# Side-chain replacements in an antibody against a Streptomyces SH3 protein

The surface covered by this antibody Fv comprised a short strand bearing alanine, leucine and tyrosine, and neighbouring loops rich in glycine, proline, histidine and acidic residues. It belonged to an SH3 domain-containing protein from an unclassified Streptomyces.

Target sequence: MTATSAHAVDNRCYITASAANVRAKATTRAVAVGVAYKGWSCAALDYSYPGDTQWAKIRVNRTGVVGWVRGDLLHSPGEGGHTCIPENCPR

Starting antibody: VH: EVQLVQSGAEVKKPGSSVKVSCKASGGIFKNYEISWVRQAPGQGLEWMGGIYLYYDVINYAQKFQGRVTITADESTSTAYMELSSLRSEDTAVYYCARYIKYGRKVTISWGQGTLVTVSS VL: NFMLTQPHSVSESPGKTVTISCTRSSGGKINKALYWYQQRPGSAPTTVIYRANKRASGVPDRFSGSIDSSSNSASLTISGLKTEDEADYYCQSVDLSLAEFVFGGGTKLTVL

Folding the sequences together gives this model.
Amino acid sequence: MTATSAHAVDNRCYITASAANVRAKATTRAVAVGVAYKGWSCAALDYSYPGDTQWAKIRVNRTGVVGWVRGDLLHSPGEGGHTCIPENCPR
Amino acid sequence: EVQLVQSGAEVKKPGSSVKVSCKASGGIFKNYEISWVRQAPGQGLEWMGGIYLYYDVINYAQKFQGRVTITADESTSTAYMELSSLRSEDTAVYYCARYIKYGRKVTISWGQGTLVTVSS
Amino acid sequence: NFMLTQPHSVSESPGKTVTISCTRSSGGKINKALYWYQQRPGSAPTTVIYRANKRASGVPDRFSGSIDSSSNSASLTISGLKTEDEADYYCQSVDLSLAEFVFGGGTKLTVL
Repeated sequence: MTATSAHAVDNRCYITASAANVRAKATTRAVAVGVAYKGWSCAALDYSYPGDTQWAKIRVNRTGVVGWVRGDLLHSPGEGGHTCIPENCPR
Repeated sequence: EVQLVQSGAEVKKPGSSVKVSCKASGGIFKNYEISWVRQAPGQGLEWMGGIYLYYDVINYAQKFQGRVTITADESTSTAYMELSSLRSEDTAVYYCARYIKYGRKVTISWGQGTLVTVSS
Repeated sequence: NFMLTQPHSVSESPGKTVTISCTRSSGGKINKALYWYQQRPGSAPTTVIYRANKRASGVPDRFSGSIDSSSNSASLTISGLKTEDEADYYCQSVDLSLAEFVFGGGTKLTVL
């Protein structure tokens, strides 16, 4: 695996929110199987879009926990972690 | 509504560099994910790299690592792609493409393309 | 990187249905961060499908996308073919480990 340059080896997948529940399923109603915190790196494994809400399945590198994180709580490849919230949406 | 306007066609000599601009209008520029994609005459699309402006994350395709530099200027809402050490096989139309995520929707817009001709 | 393999060309008559495949080579499972683009001669590409099966704004209902995990492939299906559908079609996915976009080789659709 070739790491990107000095602008962070793990900048491909990382938690951007203060905290993010890592959930058993791609829904806020699912049990959290772990928690990850801002700046923690991950490996992106899959995507799901229930109700058109982006979710990423990840492995948290620090803990090995695998689960689903809501897309606005992380940055991940191809989808970026930031989903527009109402006050920041482009018109 | 949102438009990407690229700089004009260029003719370059082998060994030189080219810098193509992509000016965006509409929306909030820092929310953009901007990719650079090229297409050689009669050939398919080839991803070169991209920038996620909100987090200042830059990814380059391995094929172009070391020759391509992607930058952006938020004050002018303009992204740039610079390709160095040009060869004749770099002759292509170069596109910028913008990815915007609106809540549950994704909008992808393409610039008009910039023809770069590298003649020996 | 992995490769996305598309047929070089497909053809079909107006009113019929065509399916264009996009198969990911070894080295990982196809994922839903997958897009389909249409490119007419002399024009920039336009987006038809995003996130595997969502139609972009303004795209007719006769365009649809799907993923088949067992064959590690995606498909673009165009029903009720019209002559205006004649174009090149590209799939695009993401290499999750390298954070790179990967385009398929493209498919030329001819409507006869």

All structures and binding outcomes came from computed models of the complex, not from measurements. Residues were numbered sequentially along each chain, and each variant was built on and compared with the incumbent, the best design up to that point.

## Heavy-chain Tyr55Phe + Tyr99Gln

Heavy-chain Tyr55Phe + Tyr99Gln improved predicted binding, and this variant became the incumbent. In CDR-H2, Tyr55 had rested against target Thr16, His75 and His82; phenylalanine, lacking the hydroxyl, kept only Thr16. In CDR-H3, Tyr99 had made no steady contact, whereas glutamine brushed the target loop from Gly78 to Gly81. A flexible amide may suit that exposed backbone, but neither replacement was tested alone.

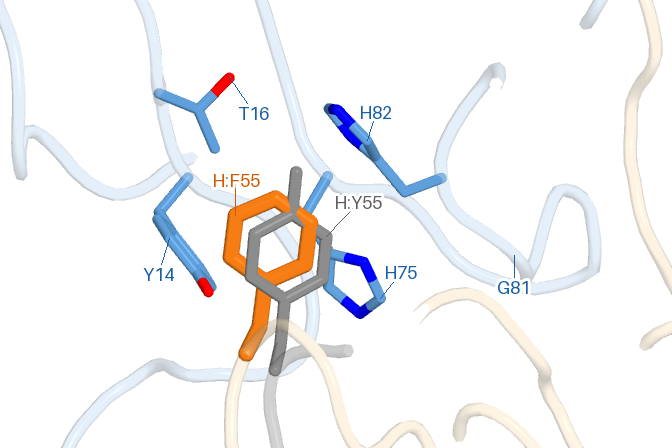
Heavy-chain Tyr55Phe, with the old side chain gray, the new one orange, and target residues including Thr16, His75 and His82 blue. Throughout, dashed lines are the polar contacts of just the one model drawn; the text follows the consensus of the predictions, so the two can differ.

## Heavy-chain Tyr54Thr + light-chain Arg51Thr

Predicted affinity fell sharply with heavy-chain Tyr54Thr + light-chain Arg51Thr. The heavy-chain threonine lost the tyrosine's contact with target His82. In CDR-L2, threonine still touched target Tyr49 but could not reproduce arginine's salt bridge to target Glu79. The antibody also shifted on the target, and either loss could have contributed.

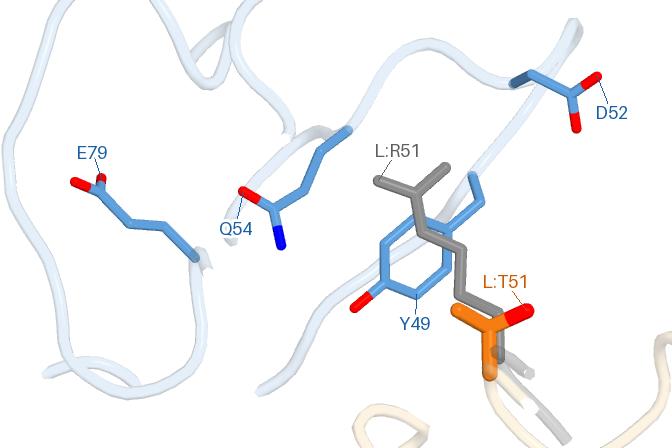
Light-chain Arg51Thr beside target Tyr49, Asp52, Gln54 and Glu79.

## Heavy-chain Tyr102Val + light-chain Arg51Val

Heavy-chain Tyr102Val + light-chain Arg51Val came out far behind in the prediction. In CDR-H3, valine gave up the ring's contacts with target Cys84 and Cys89. The light-chain valine retained target Tyr49, but the salt bridge to target Glu79 vanished again and the antibody moved. That shared loss suggested a need for the arginine's charge, without isolating it.

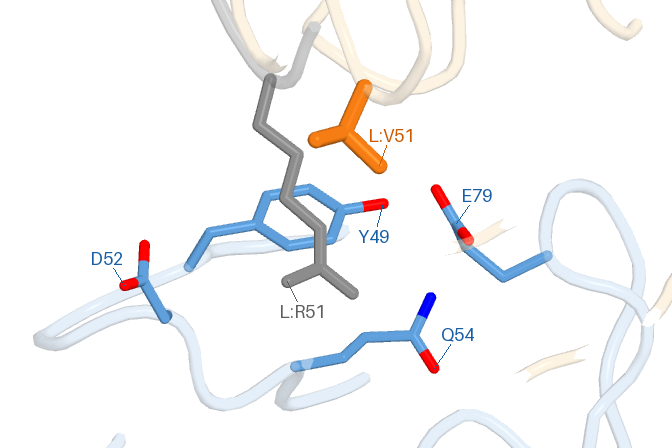
Light-chain Arg51Val beside target Tyr49, Asp52, Gln54 and Glu79.

## Light-chain Leu96Val

Light-chain Leu96Val greatly reduced predicted binding. Both side chains at this CDR-L3 position met Ala44, Leu45 and Tyr47 of the target strand. With valine, however, the antibody settled differently: heavy-chain Tyr54 traded target His82 for Ile85, and light-chain Val94 left target Pro77. The shorter side chain may have reached the strand only by disturbing the fit elsewhere.

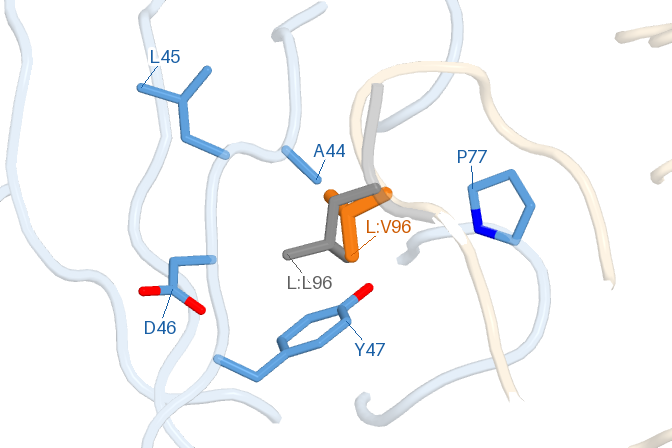
Light-chain Leu96Val with target Ala44, Leu45, Tyr47 and Pro77.

## Light-chain Asn31Ile

Predicted affinity rose with light-chain Asn31Ile, which was carried forward. This CDR-L1 position only grazed target Asp46 and Tyr47, both before and after. A nonpolar side chain might sit more comfortably near the tyrosine ring, but the contacts did not explain the gain.

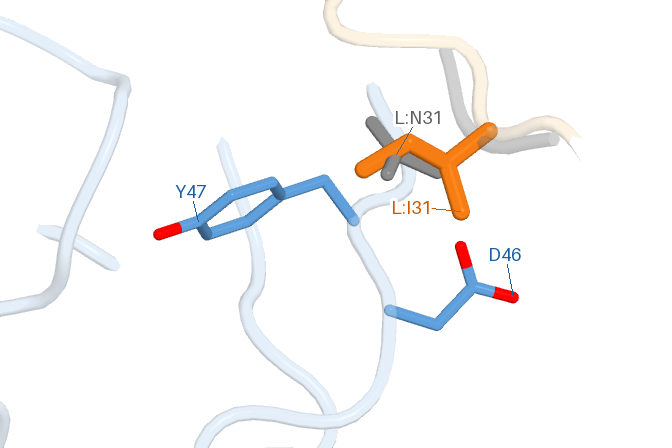
Light-chain Asn31Ile near target Asp46 and Tyr47.

## Heavy-chain Val57Met

With heavy-chain Val57Met, predicted affinity decreased. The longer CDR-H2 side chain kept target Asn11 and reached His75, while heavy-chain Phe55 gained target His82. Meanwhile, heavy-chain Tyr52 lost its hydrogen bond to the backbone of target Gly78, and heavy-chain Tyr102 left target Cys89. The added packing apparently did not compensate.

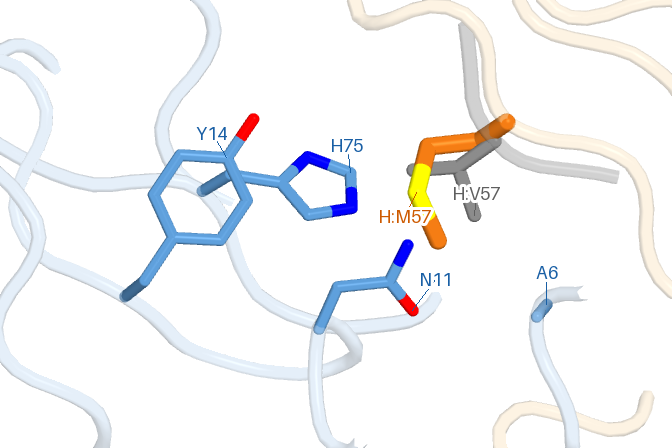
Heavy-chain Val57Met among target Ala6, Asn11, Tyr14 and His75.

## Light-chain Lys32Ile

Light-chain Lys32Ile reduced predicted binding. Lysine and isoleucine both lay against target Tyr49, so the contacts offered no clear cause. A long, flexible chain ending in a positive charge may suit an aromatic ring on this acidic surface better than a branched hydrocarbon does.

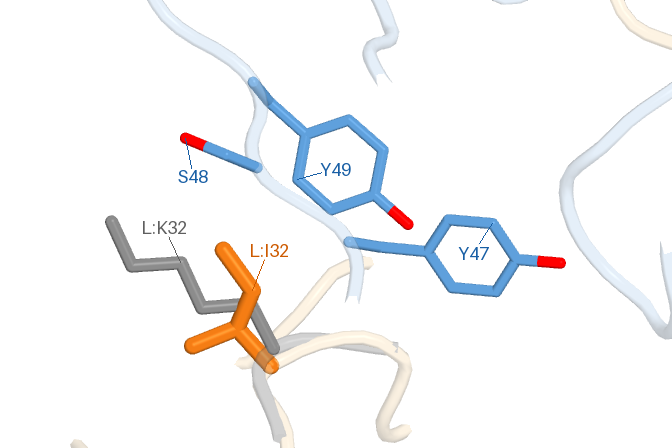
Light-chain Lys32Ile next to target Tyr47, Ser48 and Tyr49.

## Light-chain Ser97Gly

Predicted binding was essentially unchanged by light-chain Ser97Gly, and the incumbent stayed. This CDR-L3 residue hydrogen-bonded to target Arg12 through its backbone, and glycine did the same, which probably made the side chain dispensable.

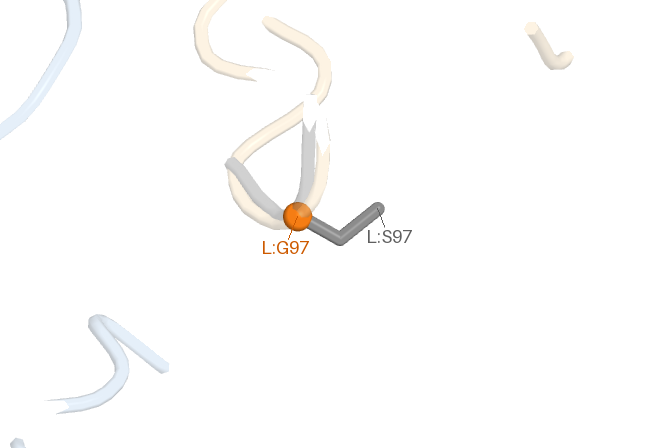
Light-chain Ser97Gly, with no target residue near enough to be drawn.

## Heavy-chain Lys101Leu + light-chain Tyr35Thr

Heavy-chain Lys101Leu + light-chain Tyr35Thr came out about level in the prediction and was not kept. The CDR-H3 lysine had hydrogen-bonded to target Gln54, and the CDR-L1 tyrosine to target Glu79. Both bonds disappeared and the antibody shifted, with leucine leaning on target Glu79 and heavy-chain Tyr54 reaching target Ile85. New packing may have offset the polar losses.

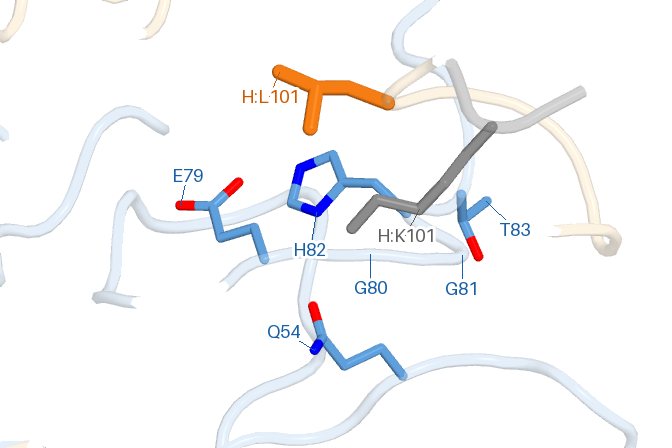
Heavy-chain Lys101Leu with target Gln54 and Glu79 through Thr83.

## Heavy-chain Val57Tyr + light-chain Ala99Glu

A large fall in predicted affinity followed heavy-chain Val57Tyr + light-chain Ala99Glu. The bulky tyrosine met target His7 instead of Asn11, while the CDR-L3 glutamate retained alanine's contacts with target Arg12 and Pro77, forming no salt bridge. In the repositioned complex, heavy-chain Tyr52 lost target His75 and its bond to Gly78, and heavy-chain Phe55 lost target Thr16. Disruption of CDR-H2 was a plausible cause, though either replacement might have triggered it.

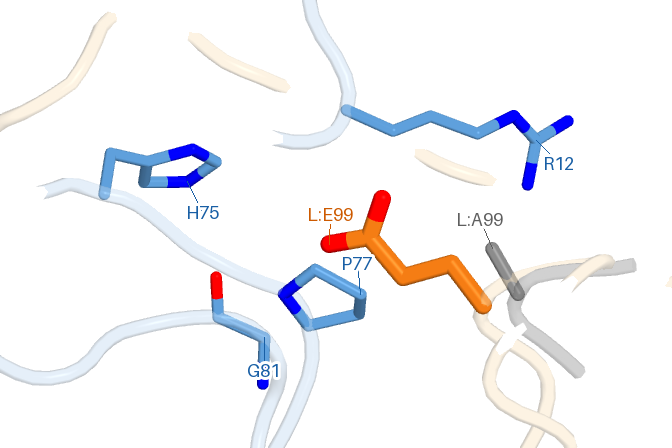
Light-chain Ala99Glu near target Arg12, His75, Pro77 and Gly81.

## Heavy-chain Asn31Gln + Tyr102Val

Heavy-chain Asn31Gln + Tyr102Val left predicted affinity about the same, so the incumbent remained. In CDR-H1, asparagine had only skimmed the target. The longer glutamine hydrogen-bonded to the backbone of target His82 and Thr83 and pressed against Thr83 and Cys84. Valine, however, surrendered the tyrosine's contacts with target Cys89 and Pro90. Either the effects cancelled or neither mattered much.

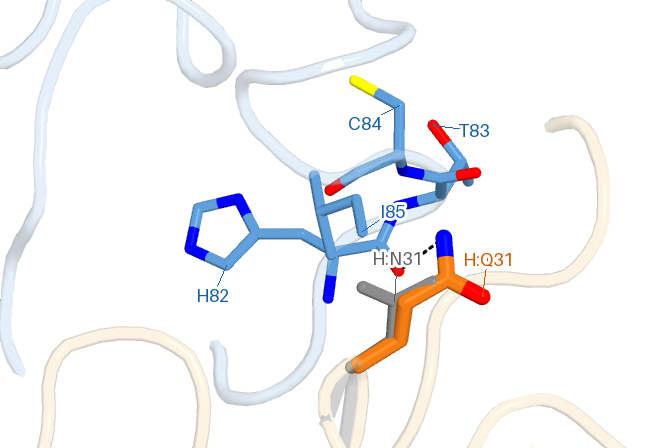
Heavy-chain Asn31Gln alongside target His82, Thr83, Cys84 and Ile85.

## Light-chain Tyr35Phe

Light-chain Tyr35Phe made no appreciable difference to predicted binding and was not retained. Removing the hydroxyl removed the hydrogen bond to target Glu79, and heavy-chain Tyr102 also left target Cys89 and Pro90. Together with the earlier threonine variant at this position, this suggested that the bond contributed little.

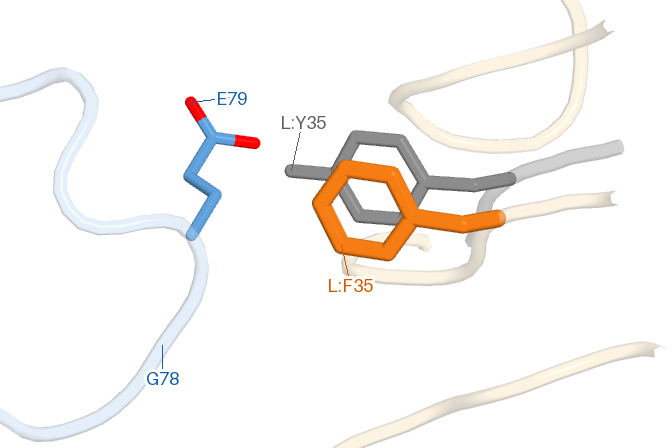
Light-chain Tyr35Phe beside target Gly78 and Glu79.

## Heavy-chain Tyr102Thr

Predicted affinity held roughly steady with heavy-chain Tyr102Thr, leaving the incumbent in place. Threonine made no lasting contact where tyrosine had touched target Cys89 and Pro90, so the ring appeared expendable. By inference, light-chain Arg51Val was the likelier cause of the large fall when it accompanied heavy-chain Tyr102Val, although that pair was built on an earlier incumbent.

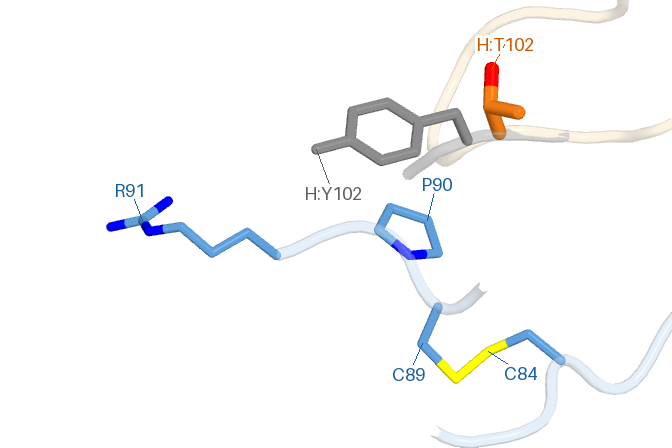
Heavy-chain Tyr102Thr with target Cys84, Cys89, Pro90 and Arg91.

## Heavy-chain Glu33Asp

Heavy-chain Glu33Asp came out ahead in the prediction and became the incumbent. Both acids made only glancing contact with target Gly80 from CDR-H1. Elsewhere in the heavy chain, Phe55 gained target His82, Val57 gained target His75, and Gln99 hydrogen-bonded to the backbone of target Gly78, while Tyr102 left target Cys89 and Pro90. Shortening the side chain while keeping its charge may have let its neighbours settle closer to the glycine-rich loop.

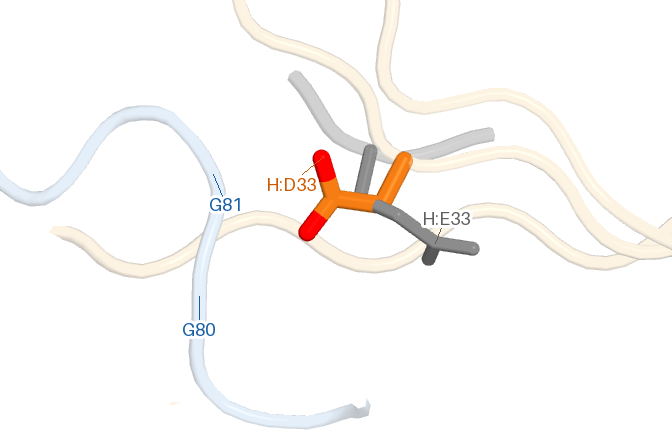
Heavy-chain Glu33Asp near target Gly80 and Gly81.

## Light-chain Leu96Phe

Predicted binding was reduced by light-chain Leu96Phe. The ring kept leucine's contacts with target Ala44, Leu45, Tyr47 and Pro77 and added Asp46, but heavy-chain Gln99 lost its bond to target Gly78. Since the smaller valine had also fallen behind, this site seemed to select for size and shape as well as hydrophobicity.

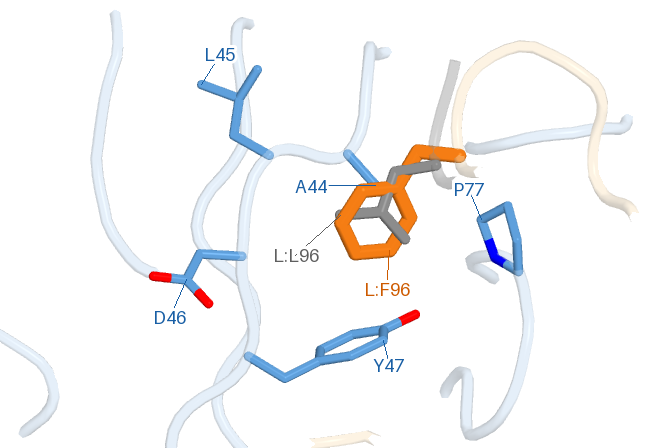
Light-chain Leu96Phe with target Ala44 through Tyr47 and Pro77.

## The resulting antibody

The best design combined heavy-chain Glu33Asp + Tyr55Phe + Tyr99Gln with light-chain Asn31Ile, and its predicted binding was far better than that of the start.

Final antibody: VH: EVQLVQSGAEVKKPGSSVKVSCKASGGIFKNYDISWVRQAPGQGLEWMGGIYLYFDVINYAQKFQGRVTITADESTSTAYMELSSLRSEDTAVYYCARQIKYGRKVTISWGQGTLVTVSS VL: NFMLTQPHSVSESPGKTVTISCTRSSGGKIIKALYWYQQRPGSAPTTVIYRANKRASGVPDRFSGSIDSSSNSASLTISGLKTEDEADYYCQSVDLSLAEFVFGGGTKLTVL

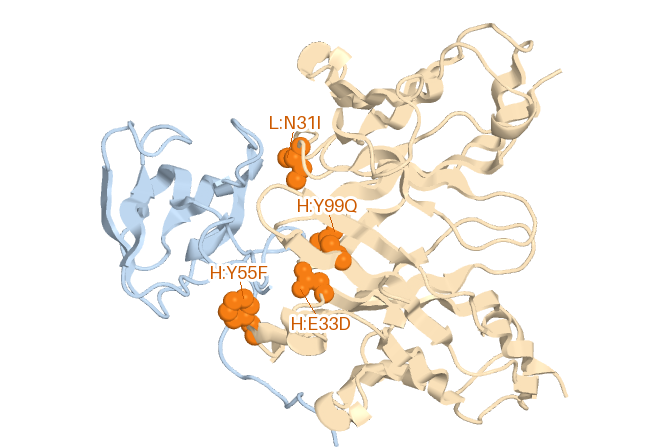
The whole final complex, with the target pale blue, the antibody pale orange, and side chains that differ from the start as orange spheres.

## What the predictions favored

In the light chain, the predictions favored leucine at position 96 against the target strand, lysine at 32 beside target Tyr49, and isoleucine over asparagine at 31. Arginine at 51, paired with target Glu79, also appeared important, although it was never replaced alone.

In the heavy chain, they favored compact residues near the target loops: aspartate at 33 and valine at 57. Phe55 and Gln99 were favored as a pair, with the ring against target Thr16, His75 and His82 and the amide at the backbone of target Gly78. Hydrogen bonds to that backbone, from heavy-chain Tyr52 or Gln99, tended to accompany better predicted binding.

The changes to avoid were shrinking or enlarging light-chain Leu96, removing the light-chain positive charges near target Tyr49, and adding bulk at heavy-chain position 57. Heavy-chain Tyr102 and light-chain Tyr35 and Ser97 tolerated smaller side chains. Extra contacts alone did not ensure higher predicted affinity, which seemed to depend more on keeping the surrounding interface seated.